Edits to a helical minibinder against a bacterial cofactor biosynthesis domain protein

A loop phenylalanine near the amino terminus marked the binding site on the target, a bacterial dinitrogenase iron-molybdenum cofactor biosynthesis domain-containing protein. However plausible, the structures and binding effects described here were predicted, not measured.

Target sequence: MIQTCSFGLLVIDGKNYTSDLIIYPDGHVEDHWRRQRGHRLSSDDIDKLIKSDPEIIVAGTGISGLMKPEKTLLTLLDYKAIEFIFEPNKKAIKIYNRLYPKKRVGACFHLTC

Starting binder sequence: HPGLSKEEREELKKRQLKMLVRNIRKEARSMLDWLYEEVREKYEKGELTVDALEEIFDEFVEGLELFREAVIESLESIQ

In the starting model, both helices of the 79-residue binder met target Phe7, through Leu20, Asn23, Glu27, Phe67, Ala70 and Val71. Binder Trp34 lay against target His39 and Leu66, while binder glutamates paired with target Arg40, Lys68 and Lys90. A script chose the edits, all in the binder, and each mutant was made from and compared with the current lead, initially the starting design.

The first mutant, with lysine in place of Glu27, tyrosine in place of Met31 and methionine in place of Leu66, came out far behind in the prediction. All three original residues had contacted target Ser64, Glu27 through hydrogen bonds. Charge reversal and added bulk may have disrupted the fit around that serine, but no reliable pose emerged to show how.

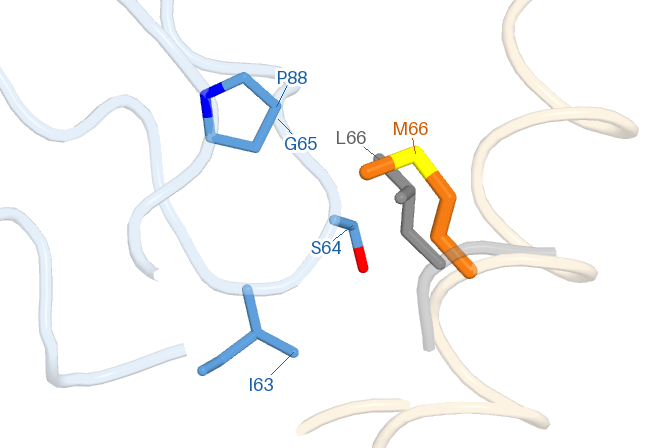
Methionine in place of binder Leu66, overlaid on the earlier pose near target Ile63, Ser64 and Pro88, with the old side chain gray, the new one orange and target residues blue. Throughout, dashed lines are the polar contacts of just the one model drawn; the text follows the consensus of the predictions, so the two can differ.

Leucine in place of Glu27, phenylalanine in place of Ser30 and asparagine in place of Glu37 were computed to be strongly unfavorable. The mutant could not be placed with confidence. Glu27 had hydrogen-bonded to target Ser64, and Ser30 and Glu37 to target His39, so the loss of polar partners was a plausible cause.

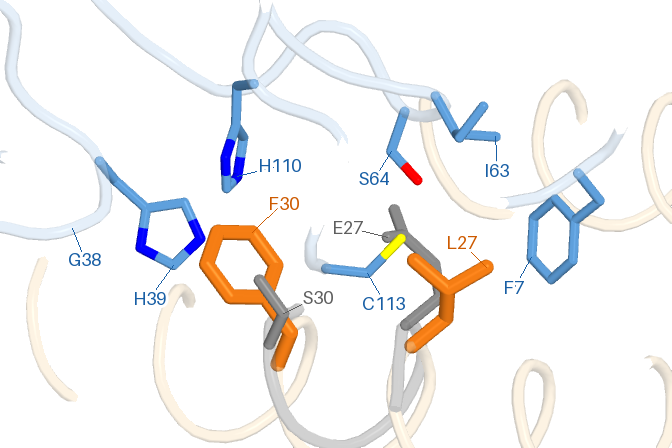
Phenylalanine in place of Ser30 and leucine in place of Glu27, overlaid on the earlier pose near target Phe7, His39 and Ser64.

With lysine in place of Glu41, tyrosine in place of Phe67 and histidine in place of Ser74, the modelled interface deteriorated sharply. The new contacts were uncertain. Lysine may have repelled target Arg40, formerly the salt-bridge partner of Glu41, while the other edits put larger, polar groups beside target Phe7.

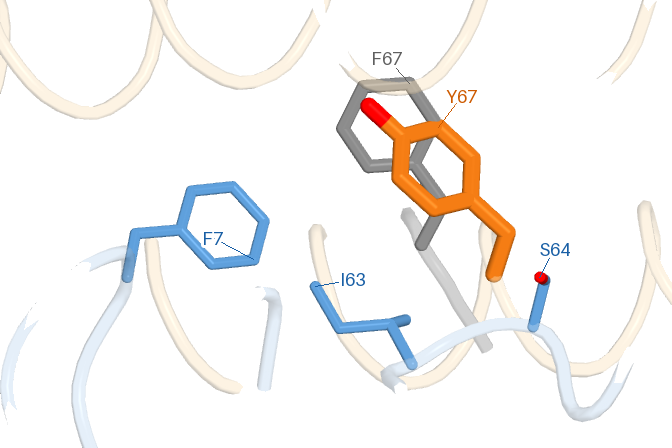
Tyrosine in place of Phe67, with target Phe7, Ile63 and Ser64.

A mutant carrying valine in place of Ile24, glutamate in place of Lys45 and glycine in place of Ser74 drew about level in silico and was not kept. Valine grazed target Phe7 as isoleucine had, glycine gave up a marginal contact with that ring, and position 45 engaged nothing steadily in either form.

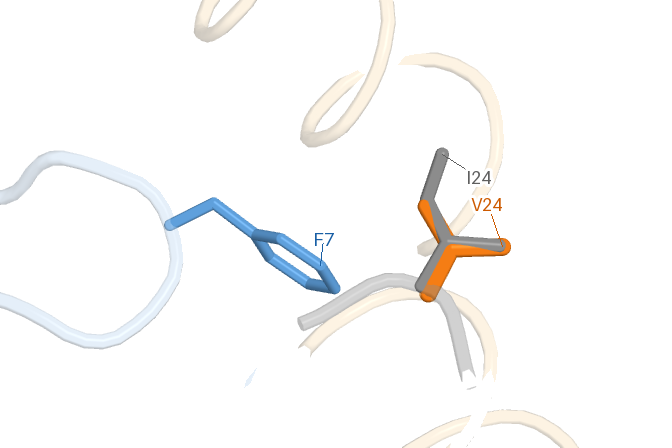
Valine in place of Ile24, with target Phe7.

Arginine in place of Glu59 and methionine in place of Phe67 left the prediction essentially unchanged, and the starting design remained the current lead. Position 59 traded a salt bridge with target Lys68 for hydrogen bonds to the backbone of target Gly65 and Leu66. Met67 lost the packing on target Phe7 and only brushed target Ile63 and Ser64, while binder Ser74 gained a hydrogen bond to the Phe7 backbone. Gains and losses may have cancelled.

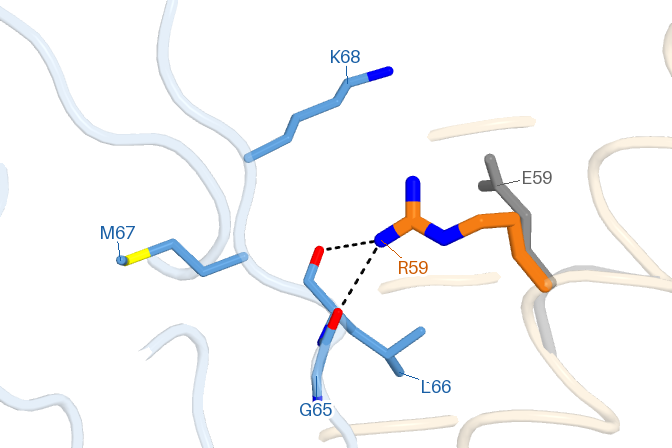
Arginine in place of Glu59, with target Gly65, Leu66 and Lys68.

The mutant with threonine in place of Ser30, phenylalanine in place of Glu38 and glutamate in place of Asp51 outperformed the starting design in silico and became the current lead. Glu38 had formed salt bridges with target Arg40 and Lys68, whereas Phe38 packed against target His39 and Lys68. Binder Trp34 extended its contacts to target Gly38, Met67 and His110, though it lost its hydrogen bond to the target Leu66 backbone. Positions 30 and 37 also lost their hydrogen bonds to target His39, with Thr30 merely skimming target His110, and Glu51 made no steady contact. A histidine ring and the hydrocarbon stem of a lysine both suit aromatic packing, which may have outweighed the polar losses, although no edit was tested alone.

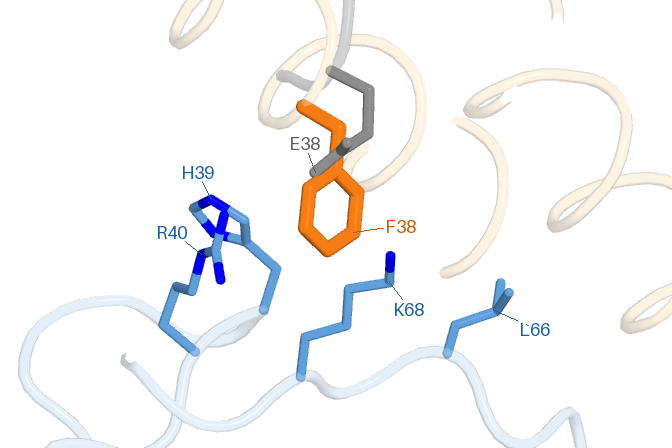
Phenylalanine in place of Glu38, with target His39, Arg40, Leu66 and Lys68.

With leucine in place of Glu59, glutamate in place of Val61 and valine in place of Ile78, the modelled interface improved, and all three edits were carried forward. Leu59 replaced the salt bridge to target Lys68 with packing against that lysine and target Leu66. Binder Phe60 also came to rest on target Leu66, while binder Met31 lost contact with target Ser64. Positions 61 and 78 had no steady target contact, so a broader hydrophobic patch was the likeliest explanation, though unproven.

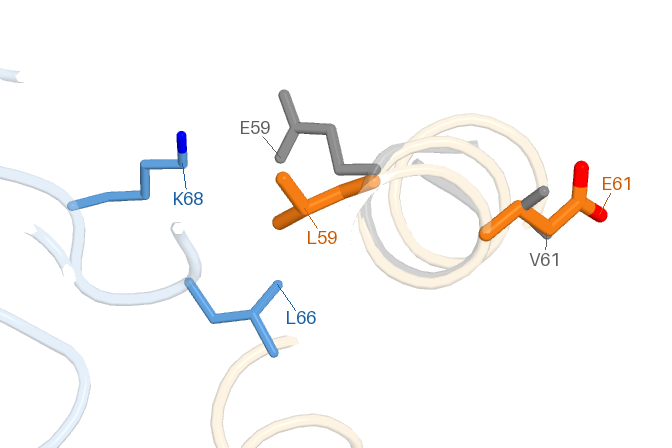
Leucine in place of Glu59 and glutamate in place of Val61, with target Leu66 and Lys68.

Phenylalanine in place of Leu20, glutamine in place of Glu37 and histidine in place of Leu59 gave a mutant that greatly underperformed in silico. Its pose was unresolved. Leu20 had only grazed target Phe7, and Glu37 had rested on target His39. Histidine may have been a poor substitute for leucine against target Leu66 and Lys68, but its effect could not be separated from the others.

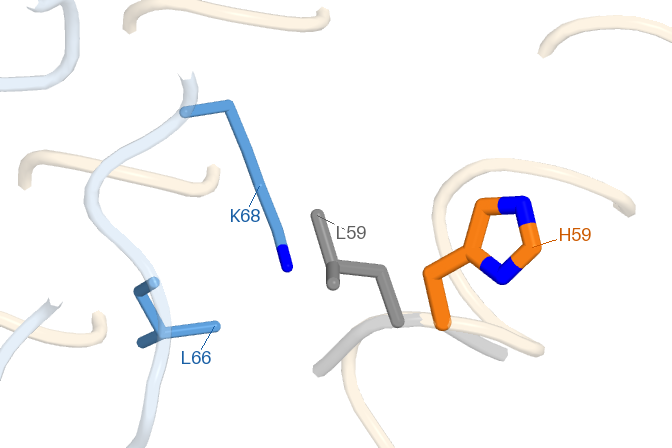
Histidine in place of Leu59, overlaid on the earlier pose near target Leu66 and Lys68.

Isoleucine in place of Asn23, together with lysine in place of Glu65, came out ahead in the prediction, and this mutant became the current lead. Asn23 had touched target Phe7 and hydrogen-bonded to its backbone. Ile23 gave up that bond but packed against both target Phe7 and Gly8. Position 65 had no steady contact before or after, which suggested, without isolating the effect, that a branched nonpolar side chain suited the ring and the adjoining glycine.

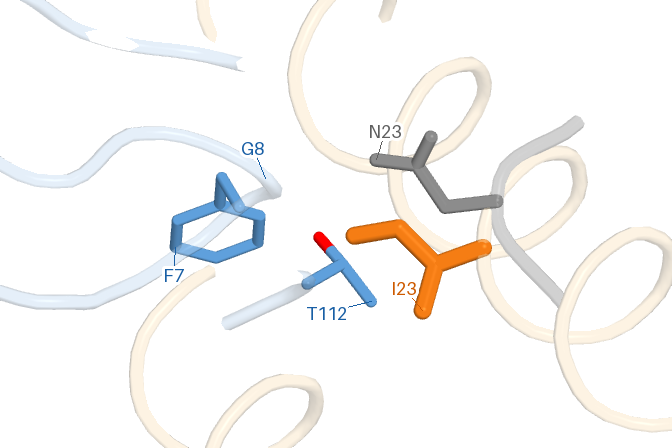
Isoleucine in place of Asn23, with target Phe7, Gly8 and Thr112.

Tryptophan in place of Phe38, leucine in place of Glu41 and tyrosine in place of Leu59 were computed to be highly unfavorable. Trp38 lay against target His39, Arg40 and Lys68. Tyr59 kept contact with target Leu66 and hydrogen-bonded to its backbone, but left Lys68. In the current lead, Glu41 formed salt bridges with target Arg37 and Arg40 and a hydrogen bond to His39, whereas Leu41 retained only the packing against His39. Those polar losses may have outweighed anything the larger rings added.

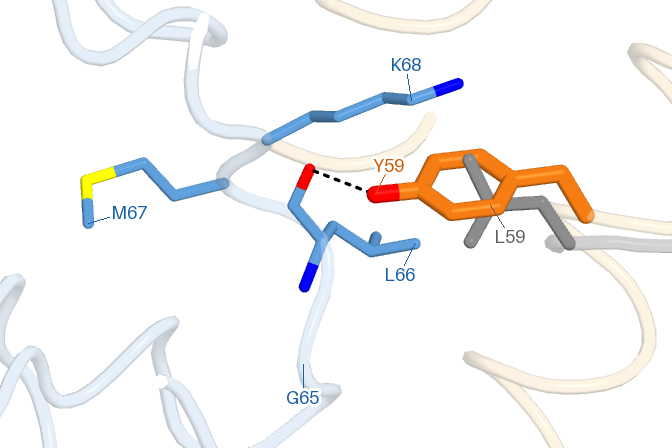
Tyrosine in place of Leu59, with target Gly65, Leu66 and Lys68.

With glutamine in place of Glu37 and tryptophan in place of Glu41, the design fell far behind in the prediction. No dependable pose was found. Both glutamates had rested on target His39, and replacing them removed negative charge near target Arg37 and Arg40, for which a bulky indole probably could not compensate.

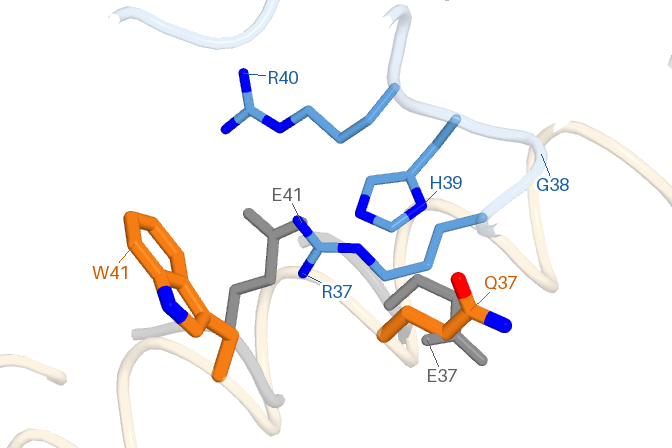
Tryptophan in place of Glu41 and glutamine in place of Glu37, overlaid on the earlier pose near target Arg37, His39 and Arg40.

A mutant combining glycine in place of Ile23, aspartate in place of Met31 and leucine in place of Gly63 underperformed severely in silico. Its placement was uncertain, but each edit offered a possible cause. Glycine removed the side chain covering target Phe7 and Gly8, aspartate put a charge beside target Leu66, and leucine added bulk where Gly63 had lain close to target Ser64 and Leu66.

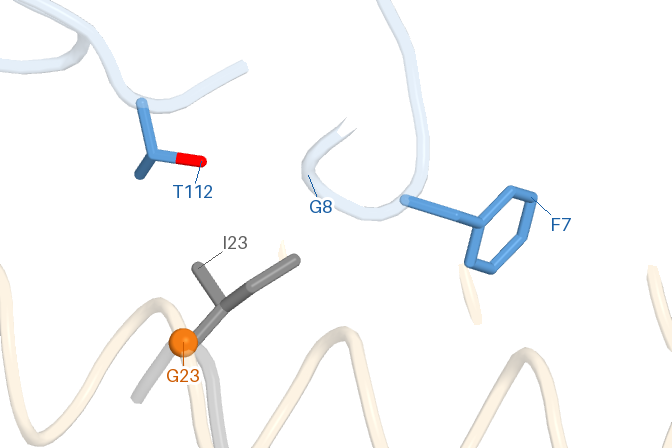
Glycine in place of Ile23, overlaid on the earlier pose near target Phe7 and Gly8.

Alanine in place of both Glu37 and Glu41 was computed to be unfavorable. Ala37 still packed against target His39, but Ala41 had no steady contact, forfeiting the interactions with target Arg37, His39 and Arg40. Since alanine adds no bulk and suits helices, the result pointed to the value of the carboxylate at position 41, though position 37 may have contributed.

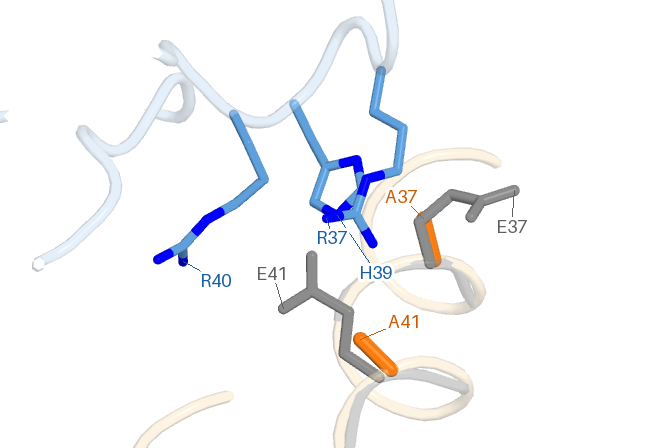
Alanine in place of Glu41 and Glu37, with target Arg37, His39 and Arg40.

Given aspartate in place of Glu27, tyrosine in place of Phe60 and methionine in place of Phe67, the modelled interface deteriorated greatly. The new contacts could not be assigned. The shorter aspartate may have failed to reach target Ser64, and the other edits may have disturbed the packing of Phe60 on target Leu66 and of Phe67, by then on target Ile63. Methionine at 67 had appeared earlier in a mutant with no net effect.

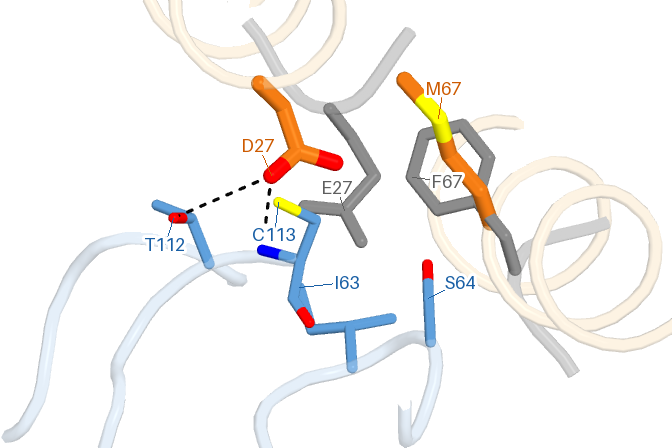
Aspartate in place of Glu27 and methionine in place of Phe67, with target Ile63 and Ser64.

Isoleucine in place of Met19, methionine in place of Leu59 and tryptophan in place of Phe67 came out far behind in the prediction. Position 19 lost its contact with target Phe7, Met59 held target Lys68 but not Leu66, and Trp67 lay on target Phe7 instead of Ile63. Elsewhere, binder Gln16 left target Phe7, Ile23 left target Gly8, and Glu27 lost its hydrogen bond to target Ser64. New contacts from Glu27 to target Thr112 and Cys113, and from Thr30 to Cys113, suggested a shift to a less suitable arrangement.

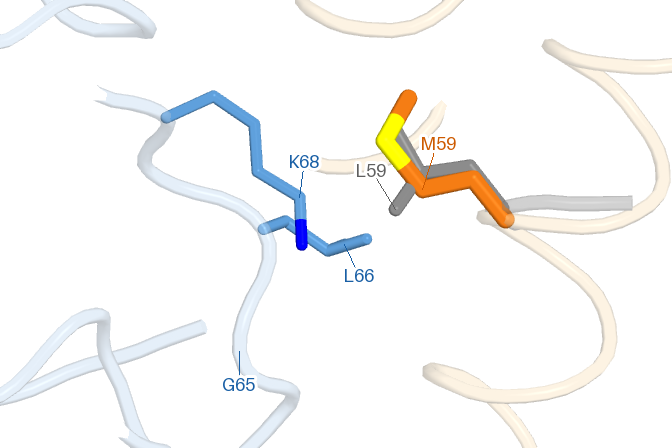
Methionine in place of Leu59, with target Gly65, Leu66 and Lys68.

The mutant with lysine in place of both Phe38 and Leu59 and alanine in place of Leu66 underperformed by a wide margin in silico. It yielded no trustworthy pose. Both lysines replaced residues packed against target Lys68 and may have repelled it, while alanine was probably too short to reach target Ser64 and Pro88 as binder Leu66 had.

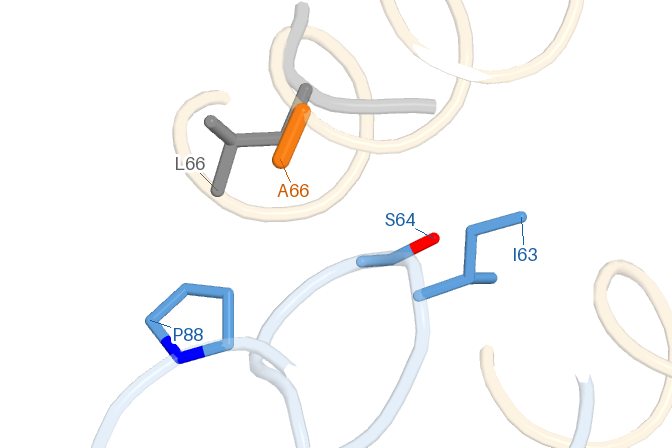
Alanine in place of binder Leu66, overlaid on the earlier pose near target Ile63, Ser64 and Pro88.

Methionine in place of Phe60, tryptophan in place of Phe67 and asparagine in place of Glu73 were computed to be very unfavorable. The phenylalanines had covered target Leu66 and Ile63, respectively, and Glu73 had paired with target Lys90. Altered packing and the missing charge could each have mattered, but the pose was too uncertain to tell.

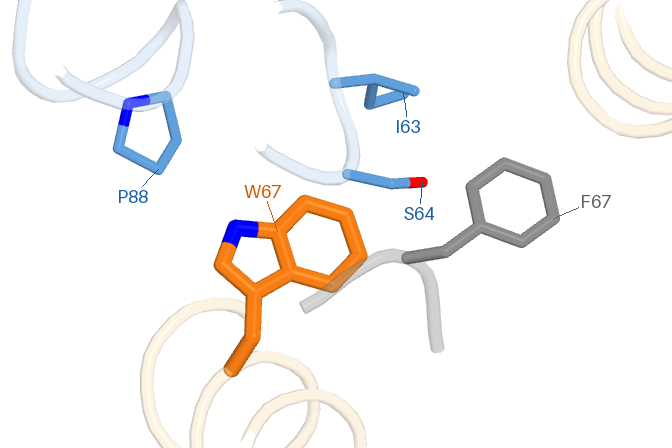
Tryptophan in place of Phe67, overlaid on the earlier pose near target Ile63, Ser64 and Pro88.

With leucine in place of Ile23, alanine in place of Glu41 and threonine in place of Leu66, the modelled interface deteriorated steeply. The binder could not be positioned reliably. Alanine could not pair with target Arg37 and Arg40, but the double alanine mutant had suffered less. Reshaping the side chains against target Phe7 and Gly8, or against target Ser64 and Pro88, therefore probably added to the cost.

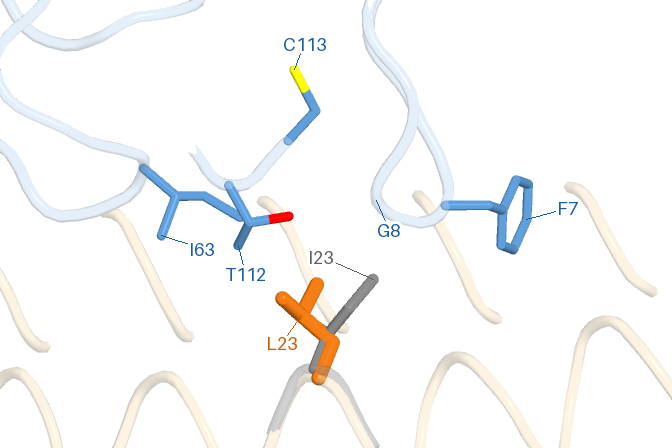
Leucine in place of Ile23, overlaid on the earlier pose near target Phe7 and Gly8.

Arginine in place of Met19, with glutamate in place of both Phe38 and Leu59, left the design far behind in the prediction. Arg19 still touched target Phe7, Glu38 paired with target Arg40, and Glu59 paired with target Lys68 while resting on target Leu66. Binder Lys26 gained a salt bridge to target Asp20, and Glu27 gained hydrogen bonds to target His110 and the Ser64 backbone. Binder Trp34, however, lost target Gly38, Met67 and His110. The added polar contacts, which must compete with water, apparently did not make up for the lost packing.

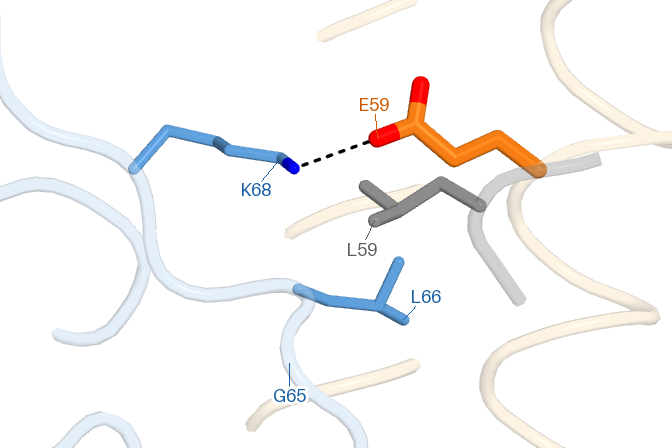
Glutamate in place of Leu59, with target Gly65, Leu66 and Lys68.

The best design overall carried Ile23, Thr30, Phe38, Glu51, Leu59, Glu61, Lys65 and Val78 as its edits. It far outperformed the starting design in silico, and its interface was modelled with confidence.

Final binder sequence: HPGLSKEEREELKKRQLKMLVRIIRKEARTMLDWLYEFVREKYEKGELTVEALEEIFDLFEEGLKLFREAVIESLESVQ

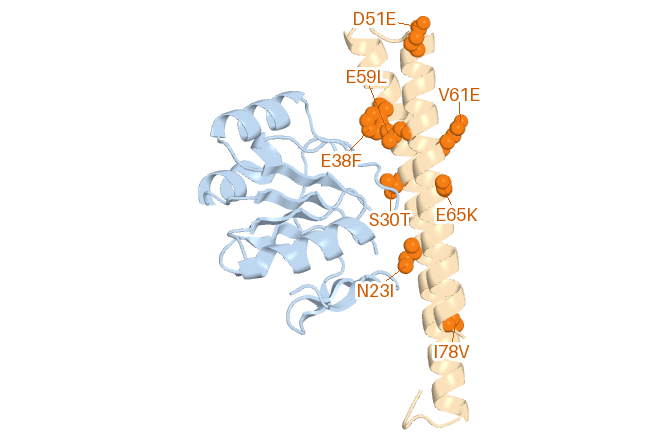
The whole final complex, with the target pale blue, the binder pale orange and side chains that differ from the start as orange spheres.

Overall, the predictions favored broad nonpolar packing against the target's loops, although the edits came in groups and individual roles remained inferences. At the center, they favored aromatic side chains, Trp34 and Phe38, around target His39, and hydrophobic Met31, Leu59 and Phe60 around target Leu66. Target Lys68 appeared better served by packing from positions 38 and 59 than by salt bridges. Target Phe7 and Gly8 suited the branched Ile23, with binder Gln16, Met19, Ser74 and Val78 also meeting the ring. Binder Phe67 and Ala70 covered target Ile63, and binder Leu66 covered target Ser64 and Pro88.

The favored designs also kept well-placed glutamates: Glu41 for target Arg37, His39 and Arg40, Glu27 for target Ser64, and Glu73 for target Lys90. The predictions disfavored combinations that replaced these glutamates, returned charge to positions 38 and 59, put a larger ring at 67, or changed Ile23, Met31 or binder Leu66.